# Side-chain substitutions in a minibinder for a PadR family regulator

Our target is a bacterial PadR family transcriptional regulator.

Target sequence: MAAPNVYDSACSARLALELIASKWAMLILPALSAGPMRNSALLRKIGGISQKMLTQTLKDLERNGLVIRRDMQTVPPHVEYSLSKLGASLSEALITLDLWAERYSDDLDAARGRFDAGLRP

Starting minibinder: SDDDETAEELYERLRAKLLAIRRNGTGMTEDDAIDLLKELTEWLQKRAEEIEANGPSSEEDMEKALDEFLELLALFLFLLAENARKKAKN

A model of the two together, with the target as the first chain:
């Protein structure tokens, strides 16, 4: 449907793609499903992410209520990240998507790759 | 809601719910958002079962299902970000 849209779906899709195109949320959220993790553990688990991008993505996830940052207030400093209830529900959806992709085609992986690269279909 | 709901029916219902929330500007409670994500996960499972039943090699069916999932997820995440922005102003 090409008509003007009361729902403004193109604007909505762009904002949502910007959240997902911080590009690492789809990997960070499932990684946290097994329990709280430190920044350094996430950095090691998610190959290819820079420290800067991991830090920014975790901030965005916290701002949106998906991740909880917990400062243990120790010396040396110890900060852990965990899923909120909402984050756990989203992580379950993402894990389901990943399992589906493993069974059914490279097309699902290709679509995620296009999104990570900032391409529009 | 009917437990015999097809994946297509669930997709349309979820899409309609999300678009109504956006149109009305009412936002989502945390419980509403969790419930919507549970339904999105259910949709994925039903859709995967349908594709498997029709033949496992249909790349077109998989690509369409991915597009539908990403549309629903994008709309959901937009609404979630709007809720967060409104809370930050309060």
């Amino acid at each position: 449907m090409a008509a003007p849209n009361v729902y403004d779906s193109a604007c909505s899709a762009r904002l949502a793609l910007e959240l997902i195109a911080s590009k690492w949320a789809m990997l960070i959220l499932p990684a946290l499903s097994a329990g709280p993790m430190r920044n350094s553990a996430l950095l090691r688990k998610i190959g290819g992410i820079s420290q800067k991008m991991l830090t920014q993505t975790l901030k965005d996830l916290e701002r949106n209520g998906l991740v909880i940052r917990r400062d243990m207030q120790t010396v040396p400093p110890h900060v852990e990240y965990s899923l909120s209830k909402l984050g756990a529900s989203l992580s379950e959806a993402l894990i389901t998507l990943d399992l589906w992709a493993e069974r059914y085609s490279d097309d699902l992986d290709a679509a995620r790759g296009r999104f990570d690269a900032g391409l529009r279909p | 809601s009917d437990d015999d709901e097809t994946a297509e029916e669930l997709y349309e219902r979820l899409r309609a719910k999300l678009l109504a929330i956006r149109r009305n500007g009412t936002g989502m409670t945390e419980d509403d958002a969790i419930d919507l994500l549970k339904e999105l996960t259910e949709w994925l499972q039903k859709r995967a079962e349908e594709i498997e039943a029709n033949g496992p090699s249909s790349e077109e069916d998989m690509e369409k299902a991915l597009d539908e999932f990403l549309e629903l997820l994008a709309l959901f995440l937009f609404l979630l970000a709007e809720n967060a922005r409104k809370k930050a102003k309060n």

Every structure and every effect on binding we discuss is predicted by computation, not measured.

## 1. Design R23Y/L66Q

We begin with two binder substitutions, R23Y/L66Q. R23, on helix 1, has no lasting contact with the target, while L66, on helix 3, grazes the target's L97.

Predicted affinity falls, so the starting design remains our parent sequence. The variant cannot be placed reliably on the target. A polar glutamine may suit the neighborhood of L97 poorly, but either substitution could be responsible.

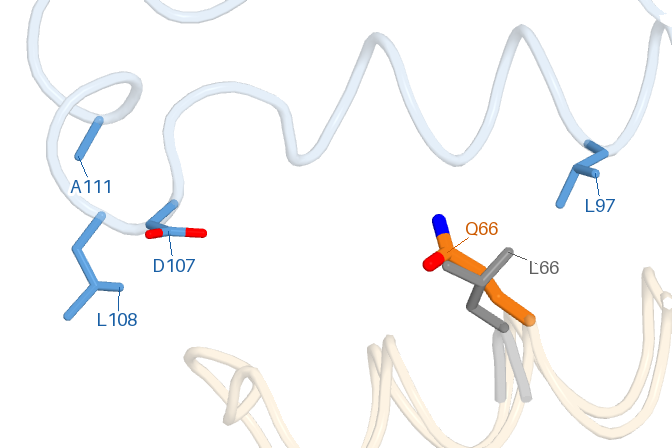
L66Q near target L97, D107, L108 and A111, with the old side chain in gray, the new one in orange and target residues in blue. These views use one predicted model apiece and draw its polar contacts as dashes; the description keeps to bonds found in a majority of the models.

## 2. Design L37V

Next, L37V shortens a helix 2 side chain that rests against the target's L86, S89 and L90.

Computed binding is essentially unchanged, and we keep the parent sequence. Valine still meets S89 and L90 but no longer reaches L86, which suggests that this contact is dispensable.

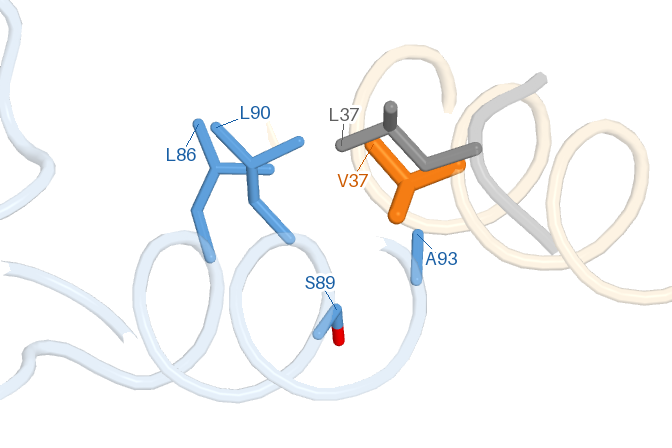
L37V beside target L86, S89, L90 and A93.

## 3. Design A48S/F76K

Now consider A48S/F76K. Binder A48 sits against the target's W100, and F76 lightly brushes target L86.

This design ranks lower and has no dependable binding pose. Both substitutions put polar groups beside hydrophobic target residues, where shedding water is probably costly, although we cannot separate their effects.

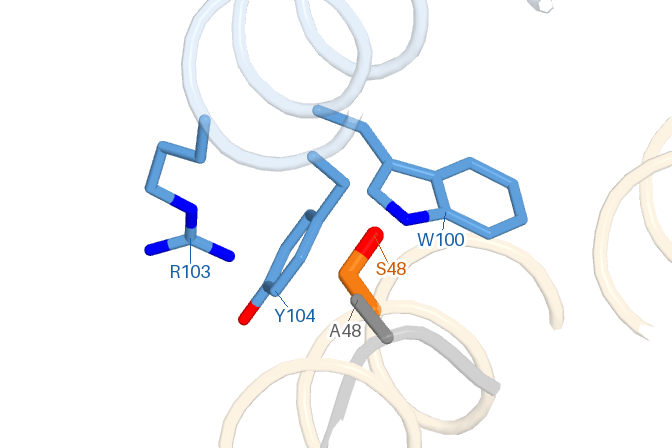
A48S, overlaid on the parent's pose, with target W100, R103 and Y104.

## 4. Design I34M

With I34M, we exchange a branched side chain for a longer, flexible one. The isoleucine lies against target K85 and L86.

Computed binding goes down, and the binder's placement becomes uncertain. Methionine is also nonpolar, so hydrophobicity alone seems insufficient here.

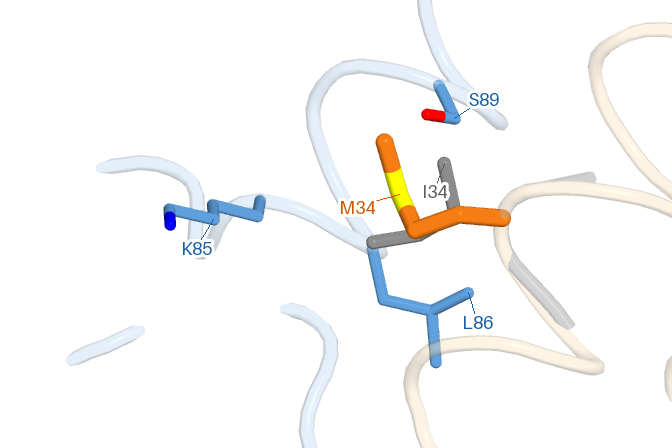
I34M, superimposed on the parent's pose, near target K85, L86 and S89.

## 5. Design E52M/A65Y/L73F

Here we have three substitutions, E52M/A65Y/L73F. E52 just reaches the target's Y104, while A65 and L73 contact its W100 and I20, respectively.

The result is expected to be a weaker binder, with no trustworthy pose to inspect. The new aromatic rings may crowd the interface, but that is only an inference from their size.

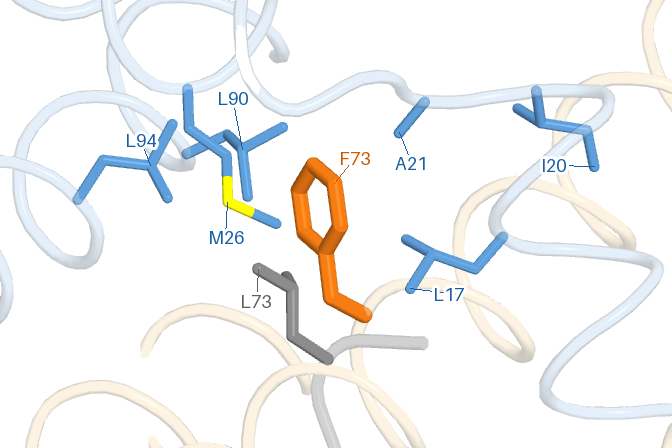
L73F among target L17, I20, A21, M26, L90 and L94.

## 6. Design L75I

L75I moves the branch point of a helix 3 side chain that has no consistent target partner.

The ranking hardly moves, and the parent sequence stays. Isoleucine also remains out of contact, which probably explains the tolerance. Elsewhere, binder L70 and A81 pick up target V6 and I20, without evident benefit.

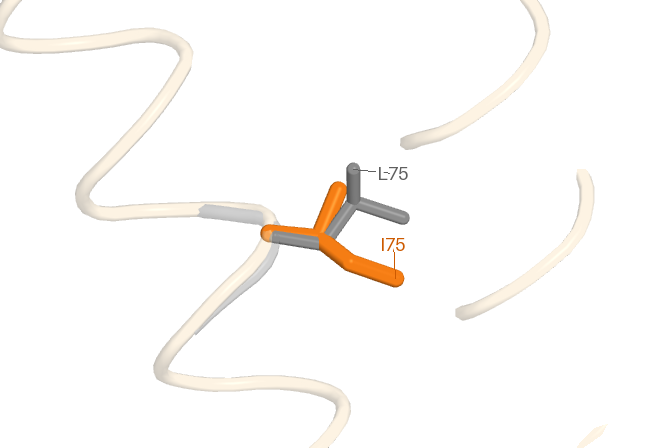
L75I, with the old binder overlaid on the new pose and no target residue near enough to draw.

## 7. Design I34E/L37V

I34E/L37V revisits two helix 2 positions. Recall that I34 contacts target K85 and L86, and L37 contacts target L86, S89 and L90.

Predicted affinity rises, and this becomes the parent sequence. E34 keeps both neighbors and adds a hydrogen bond to the L86 backbone, while V37 retains S89 and L90. The binder shifts, bringing its L44, F69 and A74 against target A93, L94 and L19, and taking its L77 away from target I20.

Since L37V alone is neutral, the glutamate is the likely contributor, perhaps because a hydrogen bond helps position the helix. We do not see it without the valine, however.

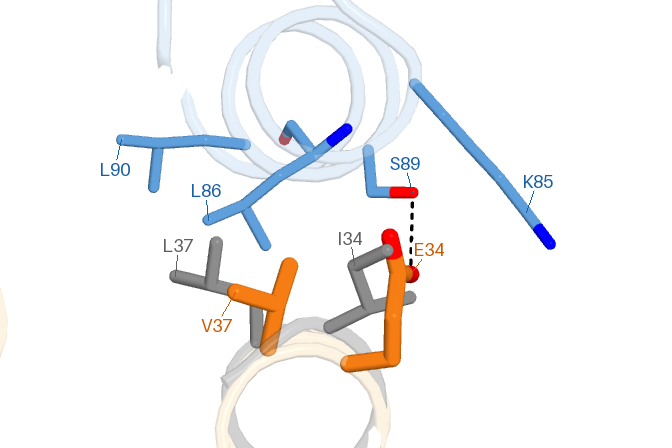
I34E/L37V against target K85, L86, S89 and L90.

## 8. Design L40R/L70E/F76M

Our next combination is L40R/L70E/F76M. L40 skims target L90, L70 skims target L19 and M26, and F76 now rests on target L86.

Computed binding goes down sharply, and no reliable pose emerges. Introducing charges beside hydrophobic surface is a plausible cause, though losing the phenylalanine ring may also matter.

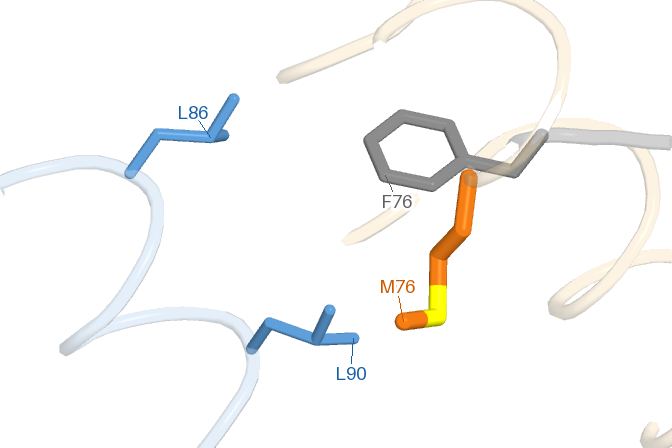
F76M, placed on the parent's pose, beside target L86 and L90.

## 9. Design A48V

A48V enlarges the small binder side chain facing the target's W100.

This design ranks higher, so we carry it forward. Valine stays against W100, presumably covering more of the indole ring. The pose adjusts too: binder V37, E52 and P56 gain contacts with target L86, W100 and D107, while binder E34 and L44 release target K85 and A93.

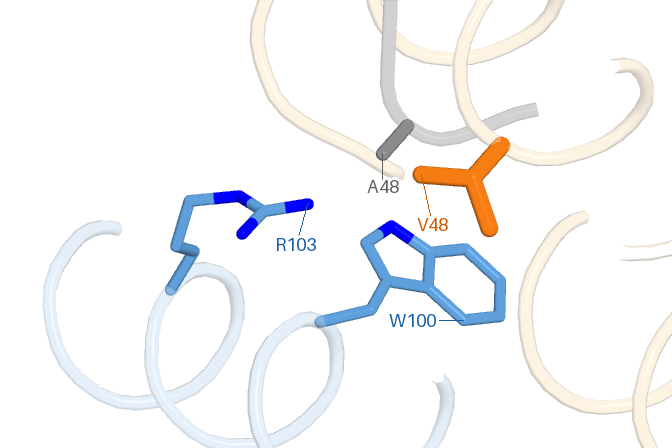
A48V next to target W100 and R103.

## 10. Design T41L

Along the same helix, T41L replaces a small polar residue that now contacts target A93.

Predicted affinity falls steeply. Leucine reaches target E92, A93 and T96, but farther along, binder E52 and P56 lose target W100 and D107, and binder S57 loses its hydrogen bond to W100. In this parent sequence, the added bulk may disturb the seating of that distant end.

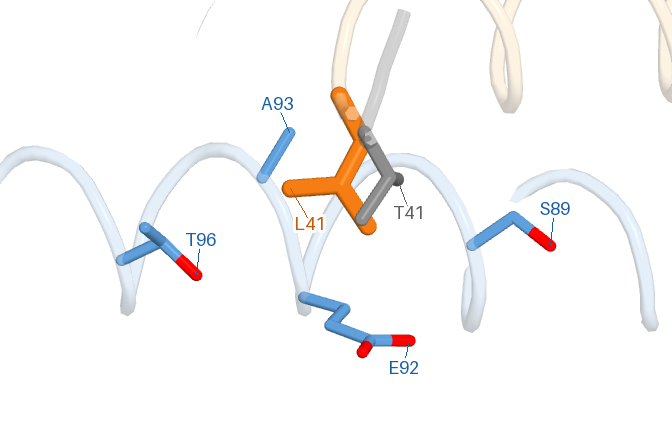
T41L with target S89, E92, A93 and T96.

## 11. Design V48A/S57M/D61I

All of V48A/S57M/D61I concerns the target's W100. V48 leans on it, the loop residue S57 touches it and forms a hydrogen bond, and D61 grazes it.

The design ranks lower. A48 hardly reaches the ring, and neither M57 nor I61 holds a target contact. In the shifted pose, binder L44 trades target L97 for A93 and W100, and binder E59 approaches the like-charged target D107. Looser enclosure of W100 and charge repulsion could both contribute.

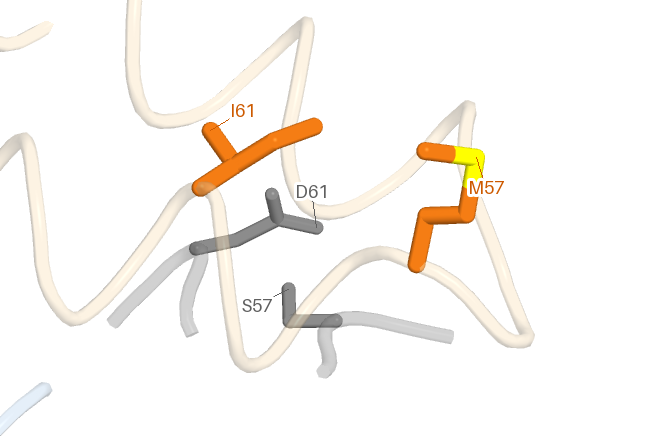
S57M/D61I, with the old binder superimposed on the new pose and no target residue within drawing range.

## 12. Design L73I

L73I changes shape without changing size. The binder's leucine currently nestles among target S22, M26 and L90.

Computed binding goes down. Isoleucine manages only a glancing contact with L90, suggesting that branching near the backbone costs reach. The binder moves, and its E34 gains a salt bridge to target K85, but contacts with target W100 and D107 are lost.

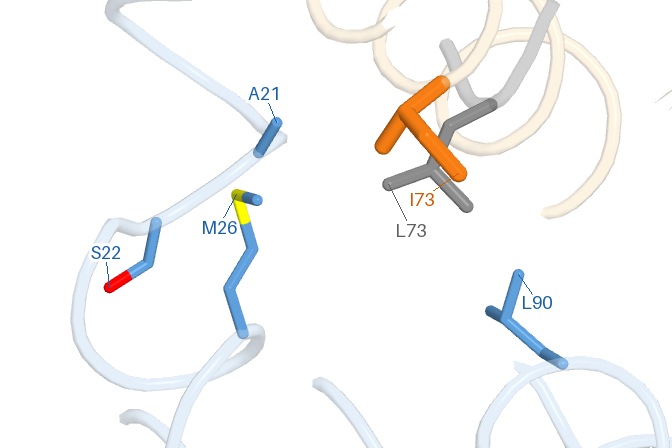
L73I near target A21, S22, M26 and L90.

## 13. Design V37W/S57F/M62V

Now take V37W/S57F/M62V. V37 contacts target L86, S89 and L90; S57 hydrogen-bonds to target W100; and M62 lies against target W100, A101 and Y104.

This is expected to be a much weaker binder, and its pose is unresolved. Tryptophan may be too large for a site that accepts leucine or valine. We also remove a hydroxyl and shorten M62, so the blame cannot be assigned.

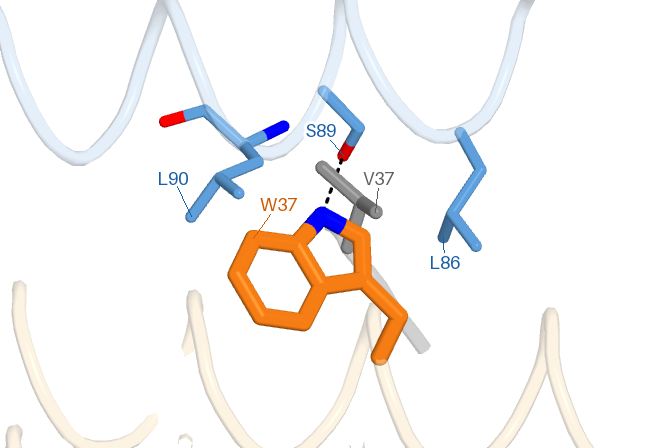
V37W beside target L86, S89 and L90.

## 14. Design E34Y/L70Y/F76Y

E34Y/L70Y/F76Y introduces three tyrosines. E34 hydrogen-bonds to target S89 and the L86 backbone, L70 contacts target M26, and F76 brushes target L86 and L90.

Predicted affinity falls. Y34 keeps the backbone bond and touches target K85, but lacks the bond to S89. Y70 stays on M26, and Y76 only skims L86. Binder E52 and S57 also leave target W100. These losses may explain the decline without singling out one tyrosine.

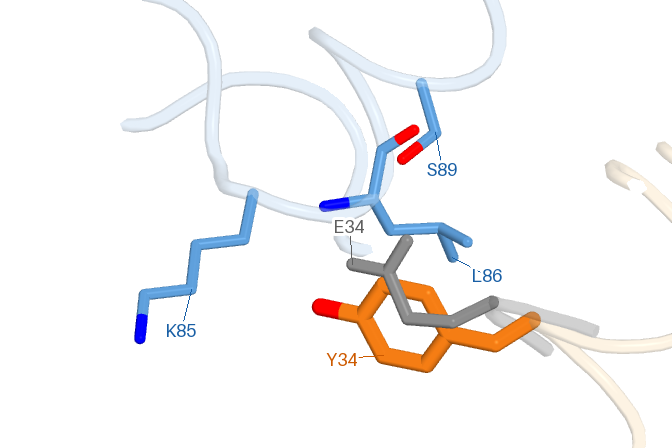
E34Y with target K85, L86 and S89.

## 15. Design E52Y/M62V/F69V

In E52Y/M62V/F69V, all three old residues are engaged. E52 touches target W100 and forms a salt bridge with target R103. M62 meets the target's W100, A101 and Y104, and F69 its M26, L94 and L97.

The design ranks far lower. Y52 contacts W100 and R103 but cannot supply the charge, V62 loses A101, and V69 loses L94. Binder L44 also slips from target T96 and L97 to A93. Thinner hydrophobic packing and the missing salt bridge probably add up.

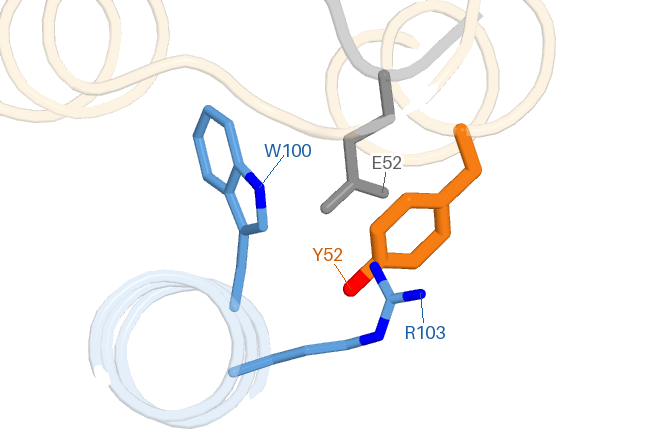
E52Y facing target W100 and R103.

## 16. Design L73Y

With L73Y, we put an aromatic ring where the binder's leucine contacts target S22, M26 and L90.

Predicted affinity holds about level, and the parent sequence is retained. Tyrosine meets target M26, L90 and L94, so the ring apparently fits. Any benefit may be offset elsewhere: binder R85 nears the similarly charged target R63, and binder S57 and M62 lose packing against target W100 and A101.

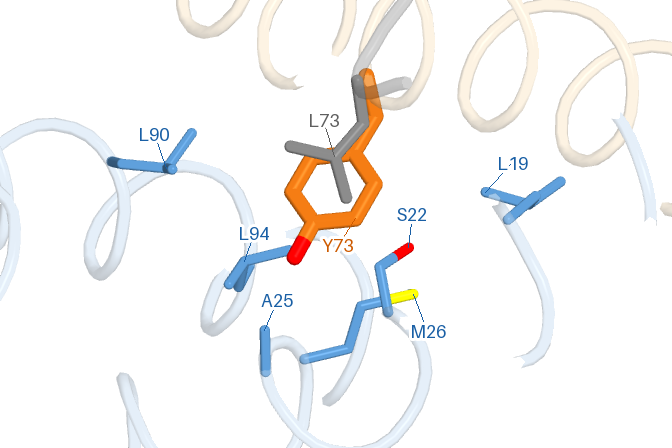
L73Y among target L19, S22, A25, M26, L90 and L94.

## 17. Design I51M/L73Y/L77M

The same tyrosine returns in I51M/L73Y/L77M. I51 rests on target W100, L73 on target S22, M26 and L90, and L77 on S22.

Computed binding goes up, giving us a new parent sequence. M51 stays on W100. Y73 contacts S22, M26, L90 and L94 and hydrogen-bonds to the S22 backbone, while M77 reaches the target's L66. Binder E34, L75 and F78 gain target K85, L15 and R14, although some contacts with target W100 and D107 disappear.

Because L73Y alone is neutral, at least one methionine seems to matter. Perhaps the flexible M77, a helical turn away, lets the tyrosine settle into its hydrogen bond.

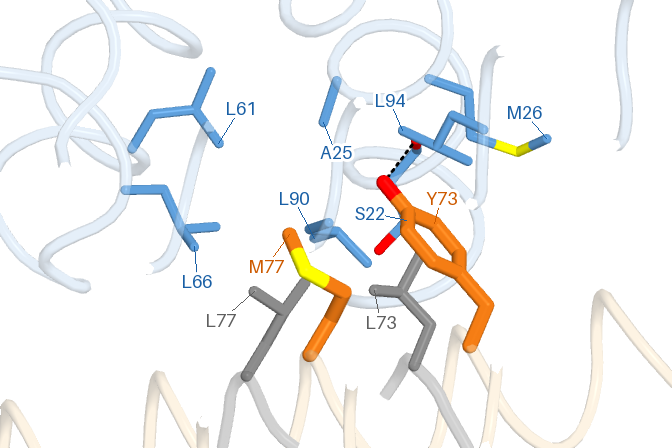
L73Y/L77M with target S22, A25, M26, L61, L66, L90 and L94.

## 18. Design V48I

V48I adds one carbon to the binder's valine, which lies against target W100.

Predicted affinity rises, and we adopt the substitution. Isoleucine keeps the same partner, while binder L75 loses target L15, so the contacts alone do not explain the gain. Fuller coverage of the ring would fit the progression from alanine through valine to isoleucine.

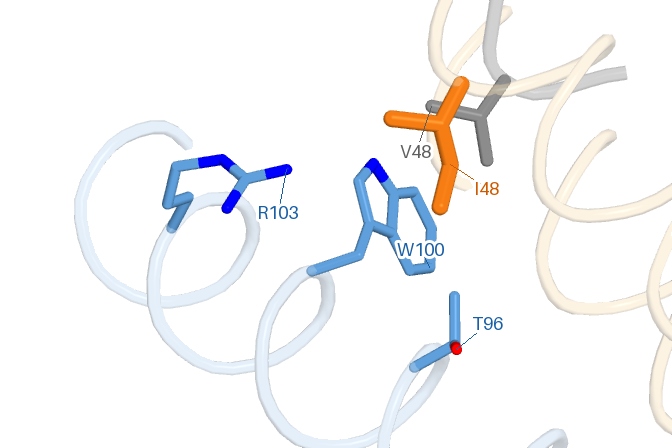
V48I beside target T96, W100 and R103.

## 19. Design T41L/E59A

T41L/E59A alters two lightly engaged residues. T41 now only grazes target S89 and A93, and E59 brushes target Y104 and L108.

The design ranks about the same, and the parent sequence stands. L41 contacts target E92 and A93, A59 just reaches Y104, and binder F78 gains target L15. The large penalty seen earlier with T41L is absent. Either the intervening substitutions accommodate leucine or E59A compensates; we cannot tell which.

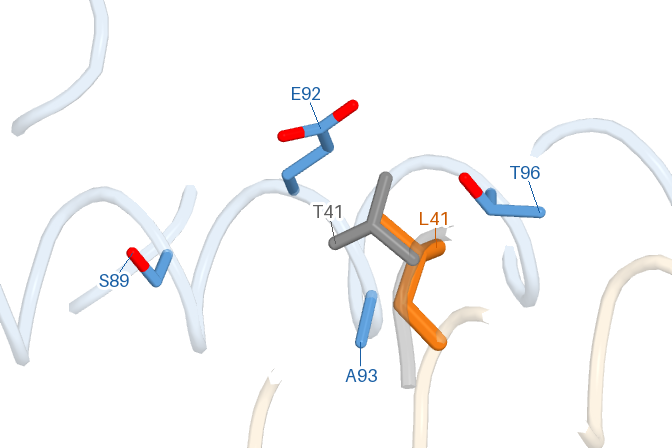
T41L alongside target S89, E92, A93 and T96.

## What this target wants from a binder

The best overall is design 18, which carries I34E/L37V/A48I/I51M/L73Y/L77M. It ranks far higher than the start, and its interface is predicted with confidence.

Final sequence: SDDDETAEELYERLRAKLLAIRRNGTGMTEDDAEDLVKELTEWLQKRIEEMEANGPSSEEDMEKALDEFLELYALFMFLLAENARKKAKN

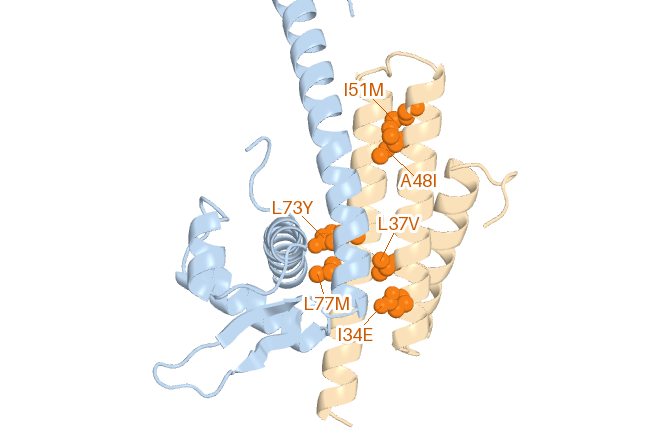
The final complex, with the target in pale blue, the binder in pale orange and side chains that differ from the start as orange spheres.

So what do the predictions favor? First, they favor nonpolar side chains around the target's W100, supplied by binder I48, M51, M62 and L66. Position 48 offers the cleanest evidence, with isoleucine ahead of valine and valine ahead of alanine. Alongside, binder E52 pairs with target R103.

Second, they favor a hydrophobic middle with enough reach. Binder V37, L44 and F69 cover the target helix from S89 to L97. Position 73 accepts leucine or tyrosine more readily than isoleucine, with tyrosine ranking best alongside M51 and M77. Binder M77 and L80 extend the packing to the target's L66.

Third, they favor polar groups that find partners: binder E34 with target S89 and the L86 backbone, and binder Y73 with the target's S22 backbone.

The predictions argue against methionine at binder position 34, and show no gain from leucine at 41, which can be very costly. Less certainly, because these substitutions come in groups, they discourage new charges at 40, 70 and 76, tryptophan at 37, and trimming M62 or F69 to valine.